# Designing a minibinder for a Campylobacterales plasmid stabilization system protein

Target sequence, which may be one domain of the protein: MIIKYSDRFEGEFFEVYTFIALDSIDMALKFKNELKKSIENISSMPYKNRKSTKINDDNIRELIFKTYVVPYKIEQNEIWILGIFNQNLWEL

Starting binder sequence: MKKKKKKASDEQLFAAFKLLFEGSNSGFVRPTPEKIIKVARKLGANPEEFFKVLKKLKKQMPKSPEGKEFIEILKKALEEFEKLQ

Predicted complex (target, then binder):
């Protein structure tokens, strides 16, 4: 299966990535590398992660990565990474 | 007027451009002149600091097609950044 990144994910990732880099460039690079590895691992078991609590669709799942939530959609030959947001800000 | 060391700002900008390159190699980020200018502005860099960092980065970047393309995108961003000043 091919992993694709939405424009929303790119924008949201870039905000997180540069925010971490203000404190530590090495931590931002580590964050990026670990996130990529976790996202690529989705394709081995696409339905392993939890269903979205907002959208009633079995094909929309959420990867939990550190304090972040990474929603994705499973299609026939593709996995679309839909965004990345901080779980702690979700409950405001 | 209290002077700040420009070297610290240059190091931050250098690191940020390297992060953009690494993010693009991961497929997470598409570097555009607009995003690069946003980063430079967020860090308080001026076009002279941008140019210094671009030269330093050009010496250290991989000679791969991806590295060469990123340098060209930085050059375009600098041209646009100069016009916005």

All structures and binding effects described here are predicted by computation, not measured.

## The binder's first helix

Q: True or false: swapping binder Leu20 to Phe would boost predicted affinity for the target.

A: False; predicted affinity stays about level. The starting design has no reliable placement on the target, whereas this candidate rests Phe20 against target Phe14. That aromatic contact brings no clear advantage, so the starting design remains the parent sequence.

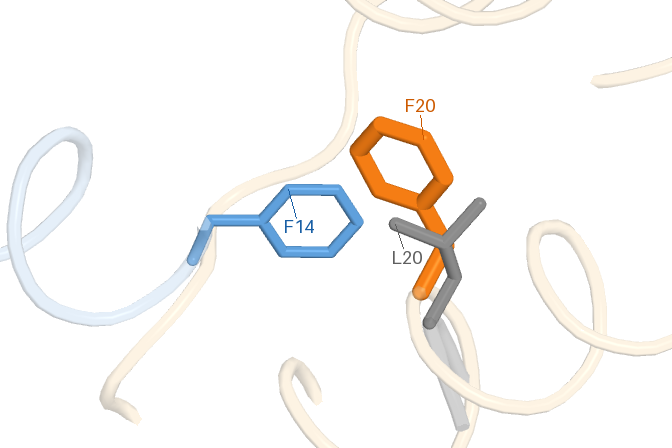
Binder Leu20 to Phe with target Phe14, showing the old side chain in gray, the new one in orange and the target residue in blue. Each close-up shows one of several predicted models, with close polar atoms joined by dashes; a bond that most other predictions lack is treated as absent in the text.

Q: What verdict would you give binder Ser26 to Ala for modelled binding?

A: Unfavourable; modelled binding goes down. The swap removes a hydroxyl group, but neither version docks convincingly, so no contact explains the decline.

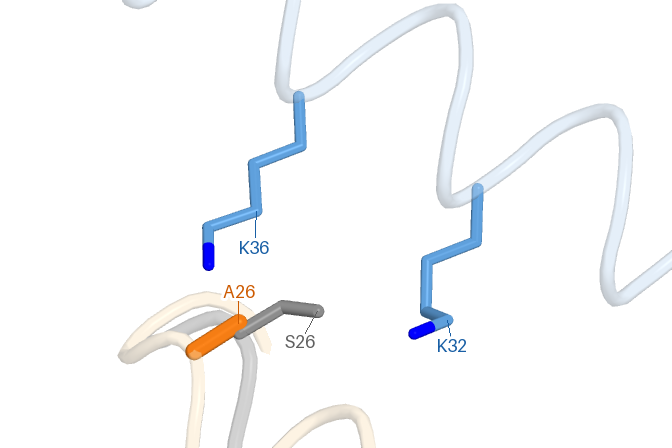
Binder Ser26 to Ala, with target Lys32 and Lys36.

Q: Following binder Ser26 to Ile, how does predicted binding compare with the parent sequence's?

A: It is predicted to be worse. Isoleucine puts a branched, nonpolar group in place of a small polar one. With both placements uncertain, the cause stays open.

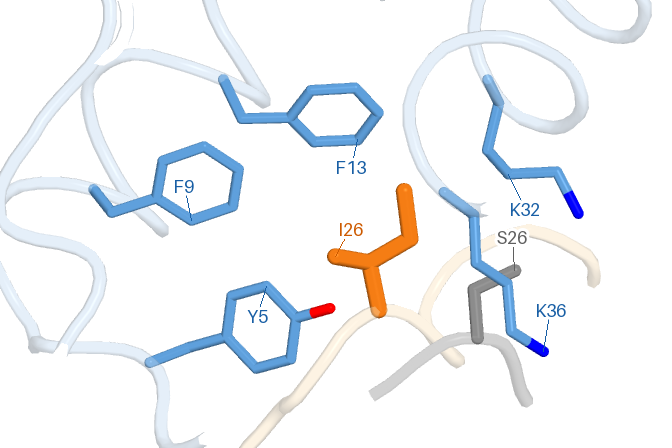
Binder Ser26 to Ile, with target Tyr5, Phe9, Phe13, Lys32 and Lys36.

Q: Could binder Glu22 to Asp give a tighter computed hold on the target?

A: No, the computed hold is looser. Aspartate keeps the negative charge but is shorter and generally less suited to helices. That may matter, though there are no dependable contacts to compare.

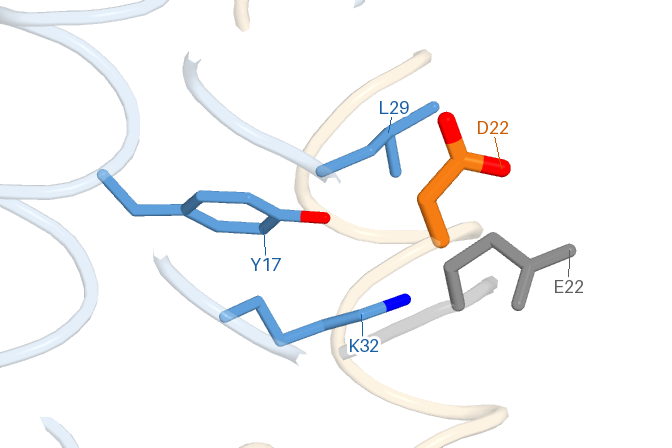
Binder Glu22 to Asp, with target Tyr17, Leu29 and Lys32.

## The second helix, the loop and its neighbours

Q: True or false: Lys35 to Tyr, in the binder's second helix, would raise expected affinity.

A: False; expected affinity is about unchanged, and lysine stays. Trading a flexible positive side chain for an aromatic ring leaves the binding arrangement unresolved.

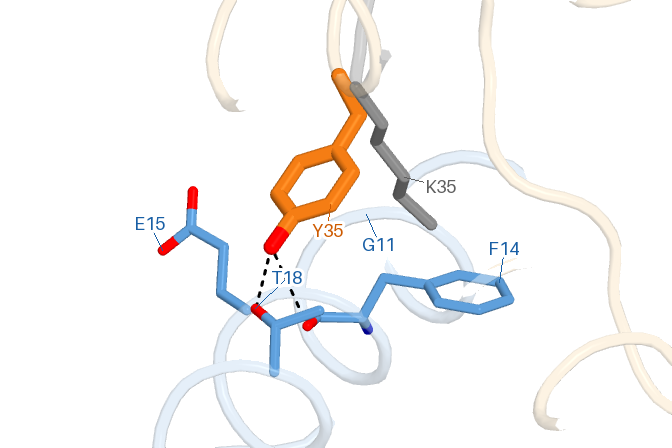
Binder Lys35 to Tyr, with the old binder laid onto the new pose and target Gly11, Phe14, Glu15 and Thr18 drawn.

Q: What verdict would you give Arg30 to Ile, in the binder's loop, for predicted binding?

A: Neutral; predicted binding is roughly flat. Unlike the parent sequence, this candidate has a defined placement, with Ile30 lying against target Glu10 and making a backbone hydrogen bond to it. These contacts bring no evident gain, and the swap is dropped.

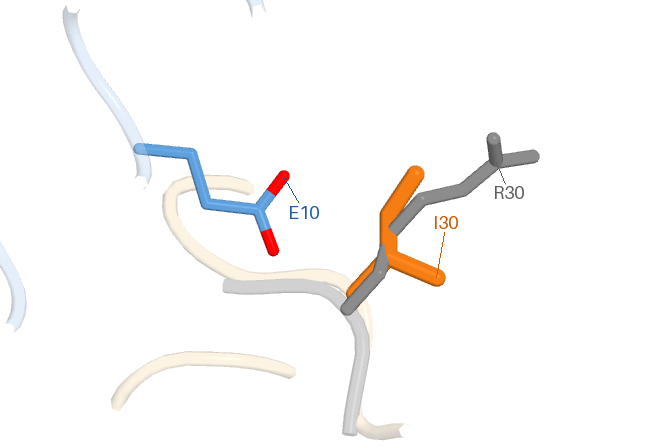
Binder Arg30 to Ile, with target Glu10.

Q: Following Phe28 to Leu in the binder's loop, how does modelled binding compare with the parent sequence's?

A: Modelled binding is worse. Leucine is still hydrophobic but is smaller and branched. Neither version settles clearly on the target, so contacts cannot account for the loss.

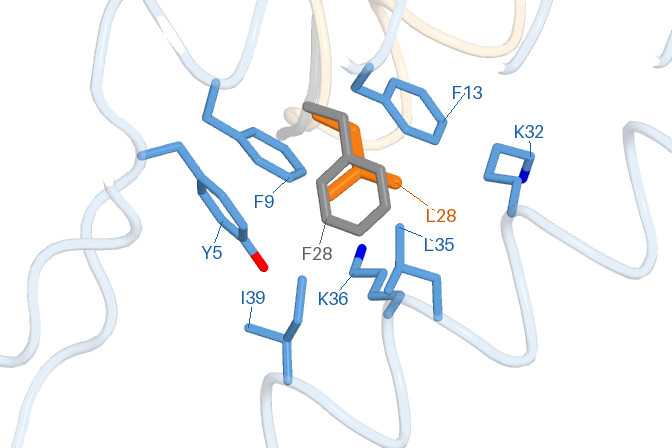
Binder Phe28 to Leu, with target Tyr5, Phe9, Phe13, Lys32, Leu35, Lys36 and Ile39.

Q: Could Gly23 to Tyr, late in the binder's first helix, tighten the predicted hold?

A: No, the predicted hold loosens. A large ring appears where there was no side chain. Crowding is plausible, but no trustworthy placement confirms it.

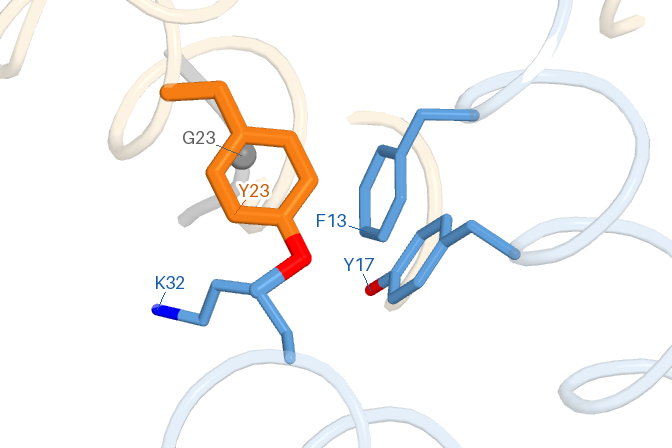
Binder Gly23 to Tyr, with target Phe13, Tyr17 and Lys32.

Q: True or false: binder Gly23 to Leu would improve computed affinity.

A: False; computed affinity falls, and the docking is again uncertain. Leucine usually suits helices better than glycine, so its loss alongside tyrosine's suggests that this position has little room.

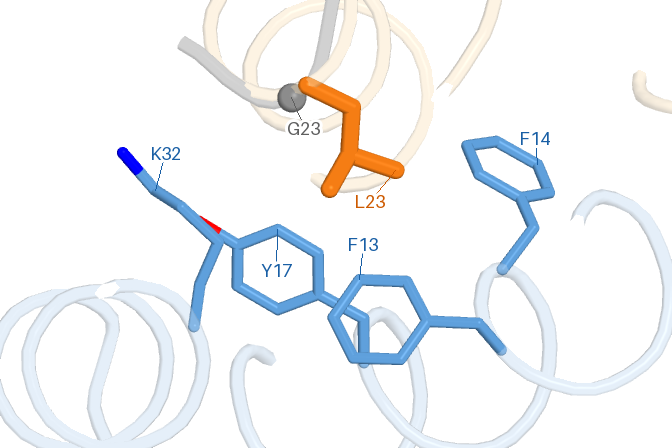
Binder Gly23 to Leu, with target Phe13, Phe14, Tyr17 and Lys32.

Q: How would you judge binder Phe28 to Met for predicted binding?

A: Favourable; predicted binding goes up, and this candidate becomes the parent sequence. The previously unsettled binder now nestles loop residue Met28 among target Tyr5, Phe9, Phe13, Lys32 and Lys36. Aromatic rings and the hydrocarbon stems of lysines offer a largely nonpolar pocket. Flexible, unbranched methionine may follow its shape better than either phenylalanine or leucine.

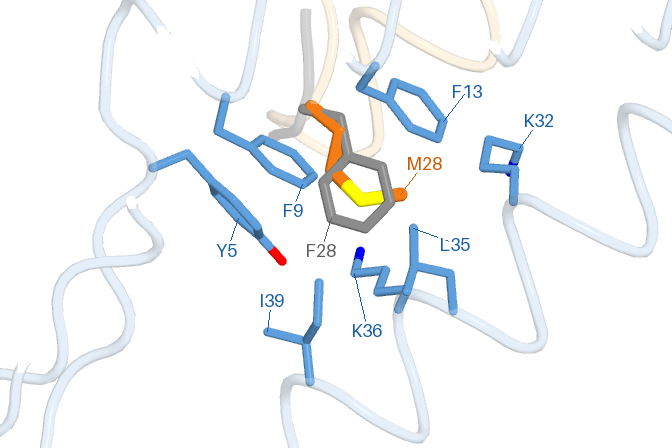
Binder Phe28 to Met, with target Tyr5, Phe9, Phe13, Lys32, Leu35, Lys36 and Ile39.

Q: Following binder Met28 to Glu, how does expected binding compare with the parent sequence's?

A: It is expected to be far worse. Methionine's packing among the target's rings and lysines gives way to an uncertain placement. Burying a carboxylate there probably costs more than the nearby positive charges repay, and Met28 stays.

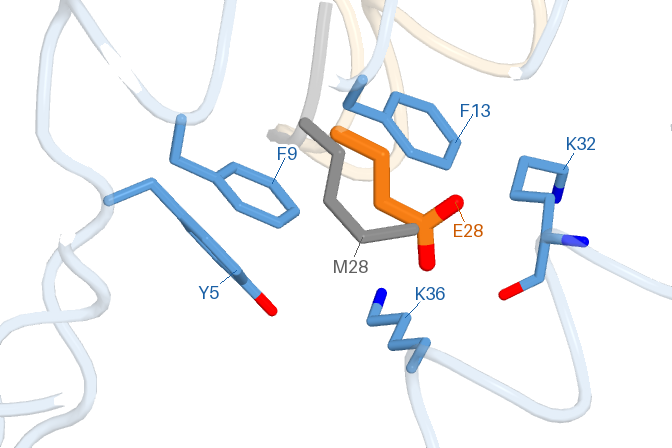
Binder Met28 to Glu, with the variant laid onto the earlier design's pose and target Tyr5, Phe9, Phe13, Lys32 and Lys36 drawn.

## Across both helices and the loop

Q: Could binder Leu19 to Val together with Lys35 to Arg give a tighter modelled hold?

A: Yes, the modelled hold is far tighter, and both swaps enter the parent sequence. In the first helix, Val19 keeps leucine's backbone hydrogen bond to target Tyr17 and its packing against Tyr17, Ala21 and Ile25, while exchanging target Leu29 for Thr18. In the second helix, Arg35 still lies against target Phe14 and adds a salt bridge to target Glu10, perhaps through arginine's longer reach.

Elsewhere, binder Gln12 now meets target Leu22, binder Lys18 meets target Ile25, and binder Ser26 hydrogen-bonds to target Lys32. Binder Val29 loses touch with target Tyr17. The binder seems to reseat itself, and neither swap can be credited alone.

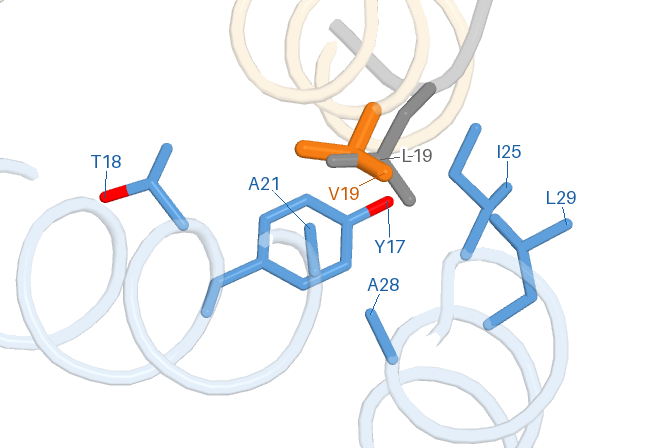
Binder Leu19 to Val, with target Tyr17, Thr18, Ala21, Ile25, Ala28 and Leu29.

Q: True or false: Gln12 to Arg plus Gly23 to Phe, both in the binder's first helix, would boost predicted affinity.

A: False; predicted affinity drops sharply, and neither swap is kept. In the parent sequence, Gln12 touches target Leu22 and Gly23 makes a backbone hydrogen bond to target Tyr17, but the candidate has no dependable placement. A ring obstructing that close backbone approach would fit the tyrosine and leucine results, although Arg12 may also contribute.

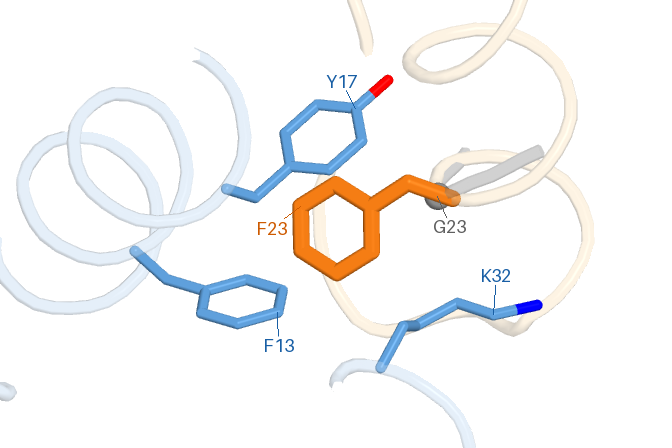
Binder Gly23 to Phe, with target Phe13, Tyr17 and Lys32.

Q: What verdict would you give binder Ser26 to Ala for computed binding in the current parent sequence?

A: Favourable; computed binding rises, and Ala26 is carried forward. At the end of the first helix, alanine keeps the backbone hydrogen bond to target Lys36 but loses serine's hydrogen bond and packing with target Lys32. Lost contacts do not explain a gain. The same swap fares worse in the starting design, so its effect appears to depend on the surrounding sequence.

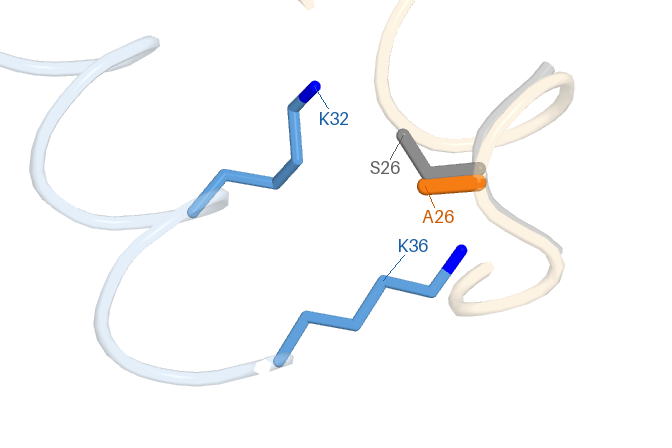
Binder Ser26 to Ala, with target Lys32 and Lys36.

Q: Following Val29 to Gly in the binder's loop, how does predicted binding compare with the parent sequence's?

A: It is predicted to be much worse, so valine stays. Val29 sits against target Glu10, Phe13 and Phe14, while the glycine candidate finds no clear seat. Removing the side chain probably uncovers the aromatic patch and may loosen the loop that presents binder Met28.

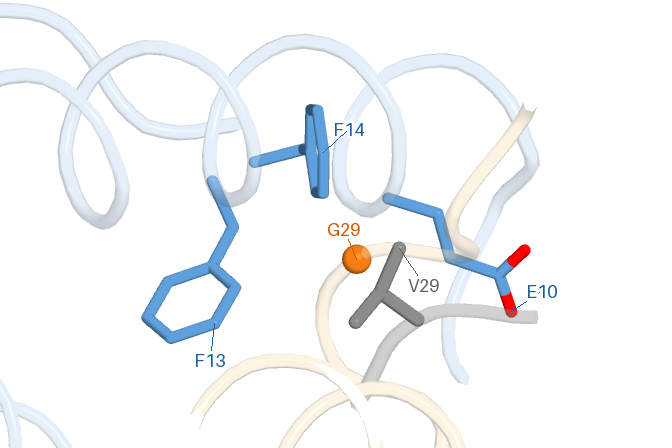
Binder Val29 to Gly, with target Glu10, Phe13 and Phe14.

Q: Could binder Ala26 to Asp tighten the expected hold?

A: No, the expected hold is far looser, and alanine remains. Asp26 touches target Lys32 and Lys36 and forms a salt bridge with Lys32, but alanine's backbone hydrogen bond to Lys36 disappears. Binder Leu20 gains contact with target Thr18, binder Val29 regains target Tyr17, and binder Arg35 hydrogen-bonds to the backbone of target Asp7.

Against this, binder Glu22 leaves target Leu29, and binder Gly23 and Arg30 lose their backbone hydrogen bonds to target Tyr17 and Glu10, respectively. The new charge pair may pull the binder away from a better backbone fit.

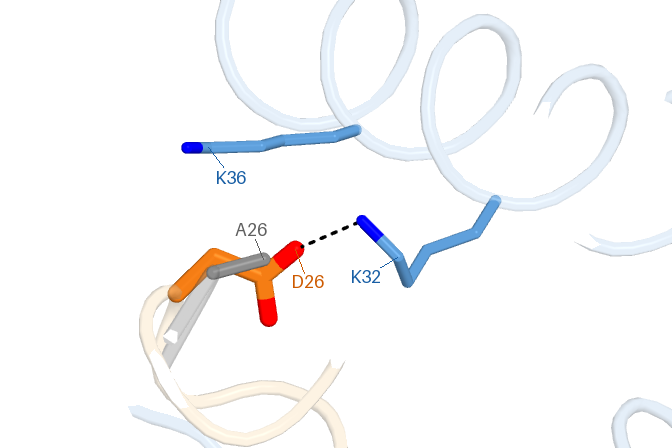
Binder Ala26 to Asp, with target Lys32 and Lys36.

Q: True or false: Lys18 to Arg, in the binder's first helix, would increase modelled affinity.

A: True; modelled affinity goes up, and the swap is kept. Both residues are positive and both rest against target Ile25. Arginine's broad, flat tip may cover that surface better, but the contacts do not reveal the reason.

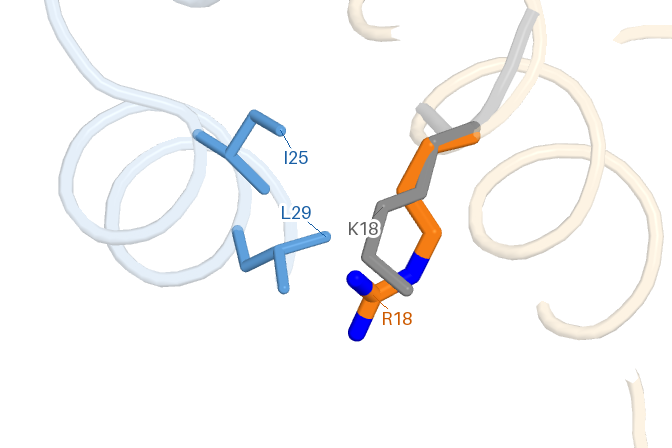
Binder Lys18 to Arg, with target Ile25 and Leu29.

## The whole interface

The best design combines binder Lys18 to Arg, Leu19 to Val, Ser26 to Ala, Phe28 to Met and Lys35 to Arg. It has a confidently modelled interface and is predicted to bind far better than the starting design.

Final binder sequence: MKKKKKKASDEQLFAAFRVLFEGSNAGMVRPTPERIIKVARKLGANPEEFFKVLKKLKKQMPKSPEGKEFIEILKKALEEFEKLQ

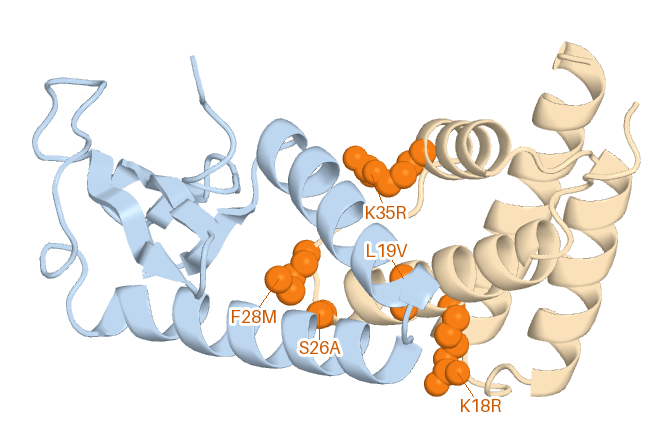
The final complex, with the target in pale blue, the binder in pale orange and side chains that differ from the start as orange spheres.

In the binder's loop, the predictions favour flexible, nonpolar Met28 among target Tyr5, Phe9, Phe13, Lys32, Leu35 and Lys36, with Val29 covering target Phe13 and Phe14. The favoured design also answers the target's acidic patch with positive charge: binder Arg30 pairs with target Asp7 and Glu10, and binder Arg35 with Glu10.

Along the first helix, the predictions favour Arg18 against target Ile25 and compact Val19, tested only alongside Arg35, against target Tyr17 and Ala21. Small binder residues Gly23 and Ala26 make backbone hydrogen bonds to target Tyr17 and Lys36, respectively. Nonpolar support comes from binder Leu20 and Val39 on target Phe14, binder Phe14 and Ala15 on target Ile25, and binder Leu43 on target Leu22.

The predictions argue against bulk at binder position 23, negative charge at 26 or 28, shortening Glu22 and removing the side chain at 29. They favour preserving the overall fit over adding a salt bridge that disturbs it.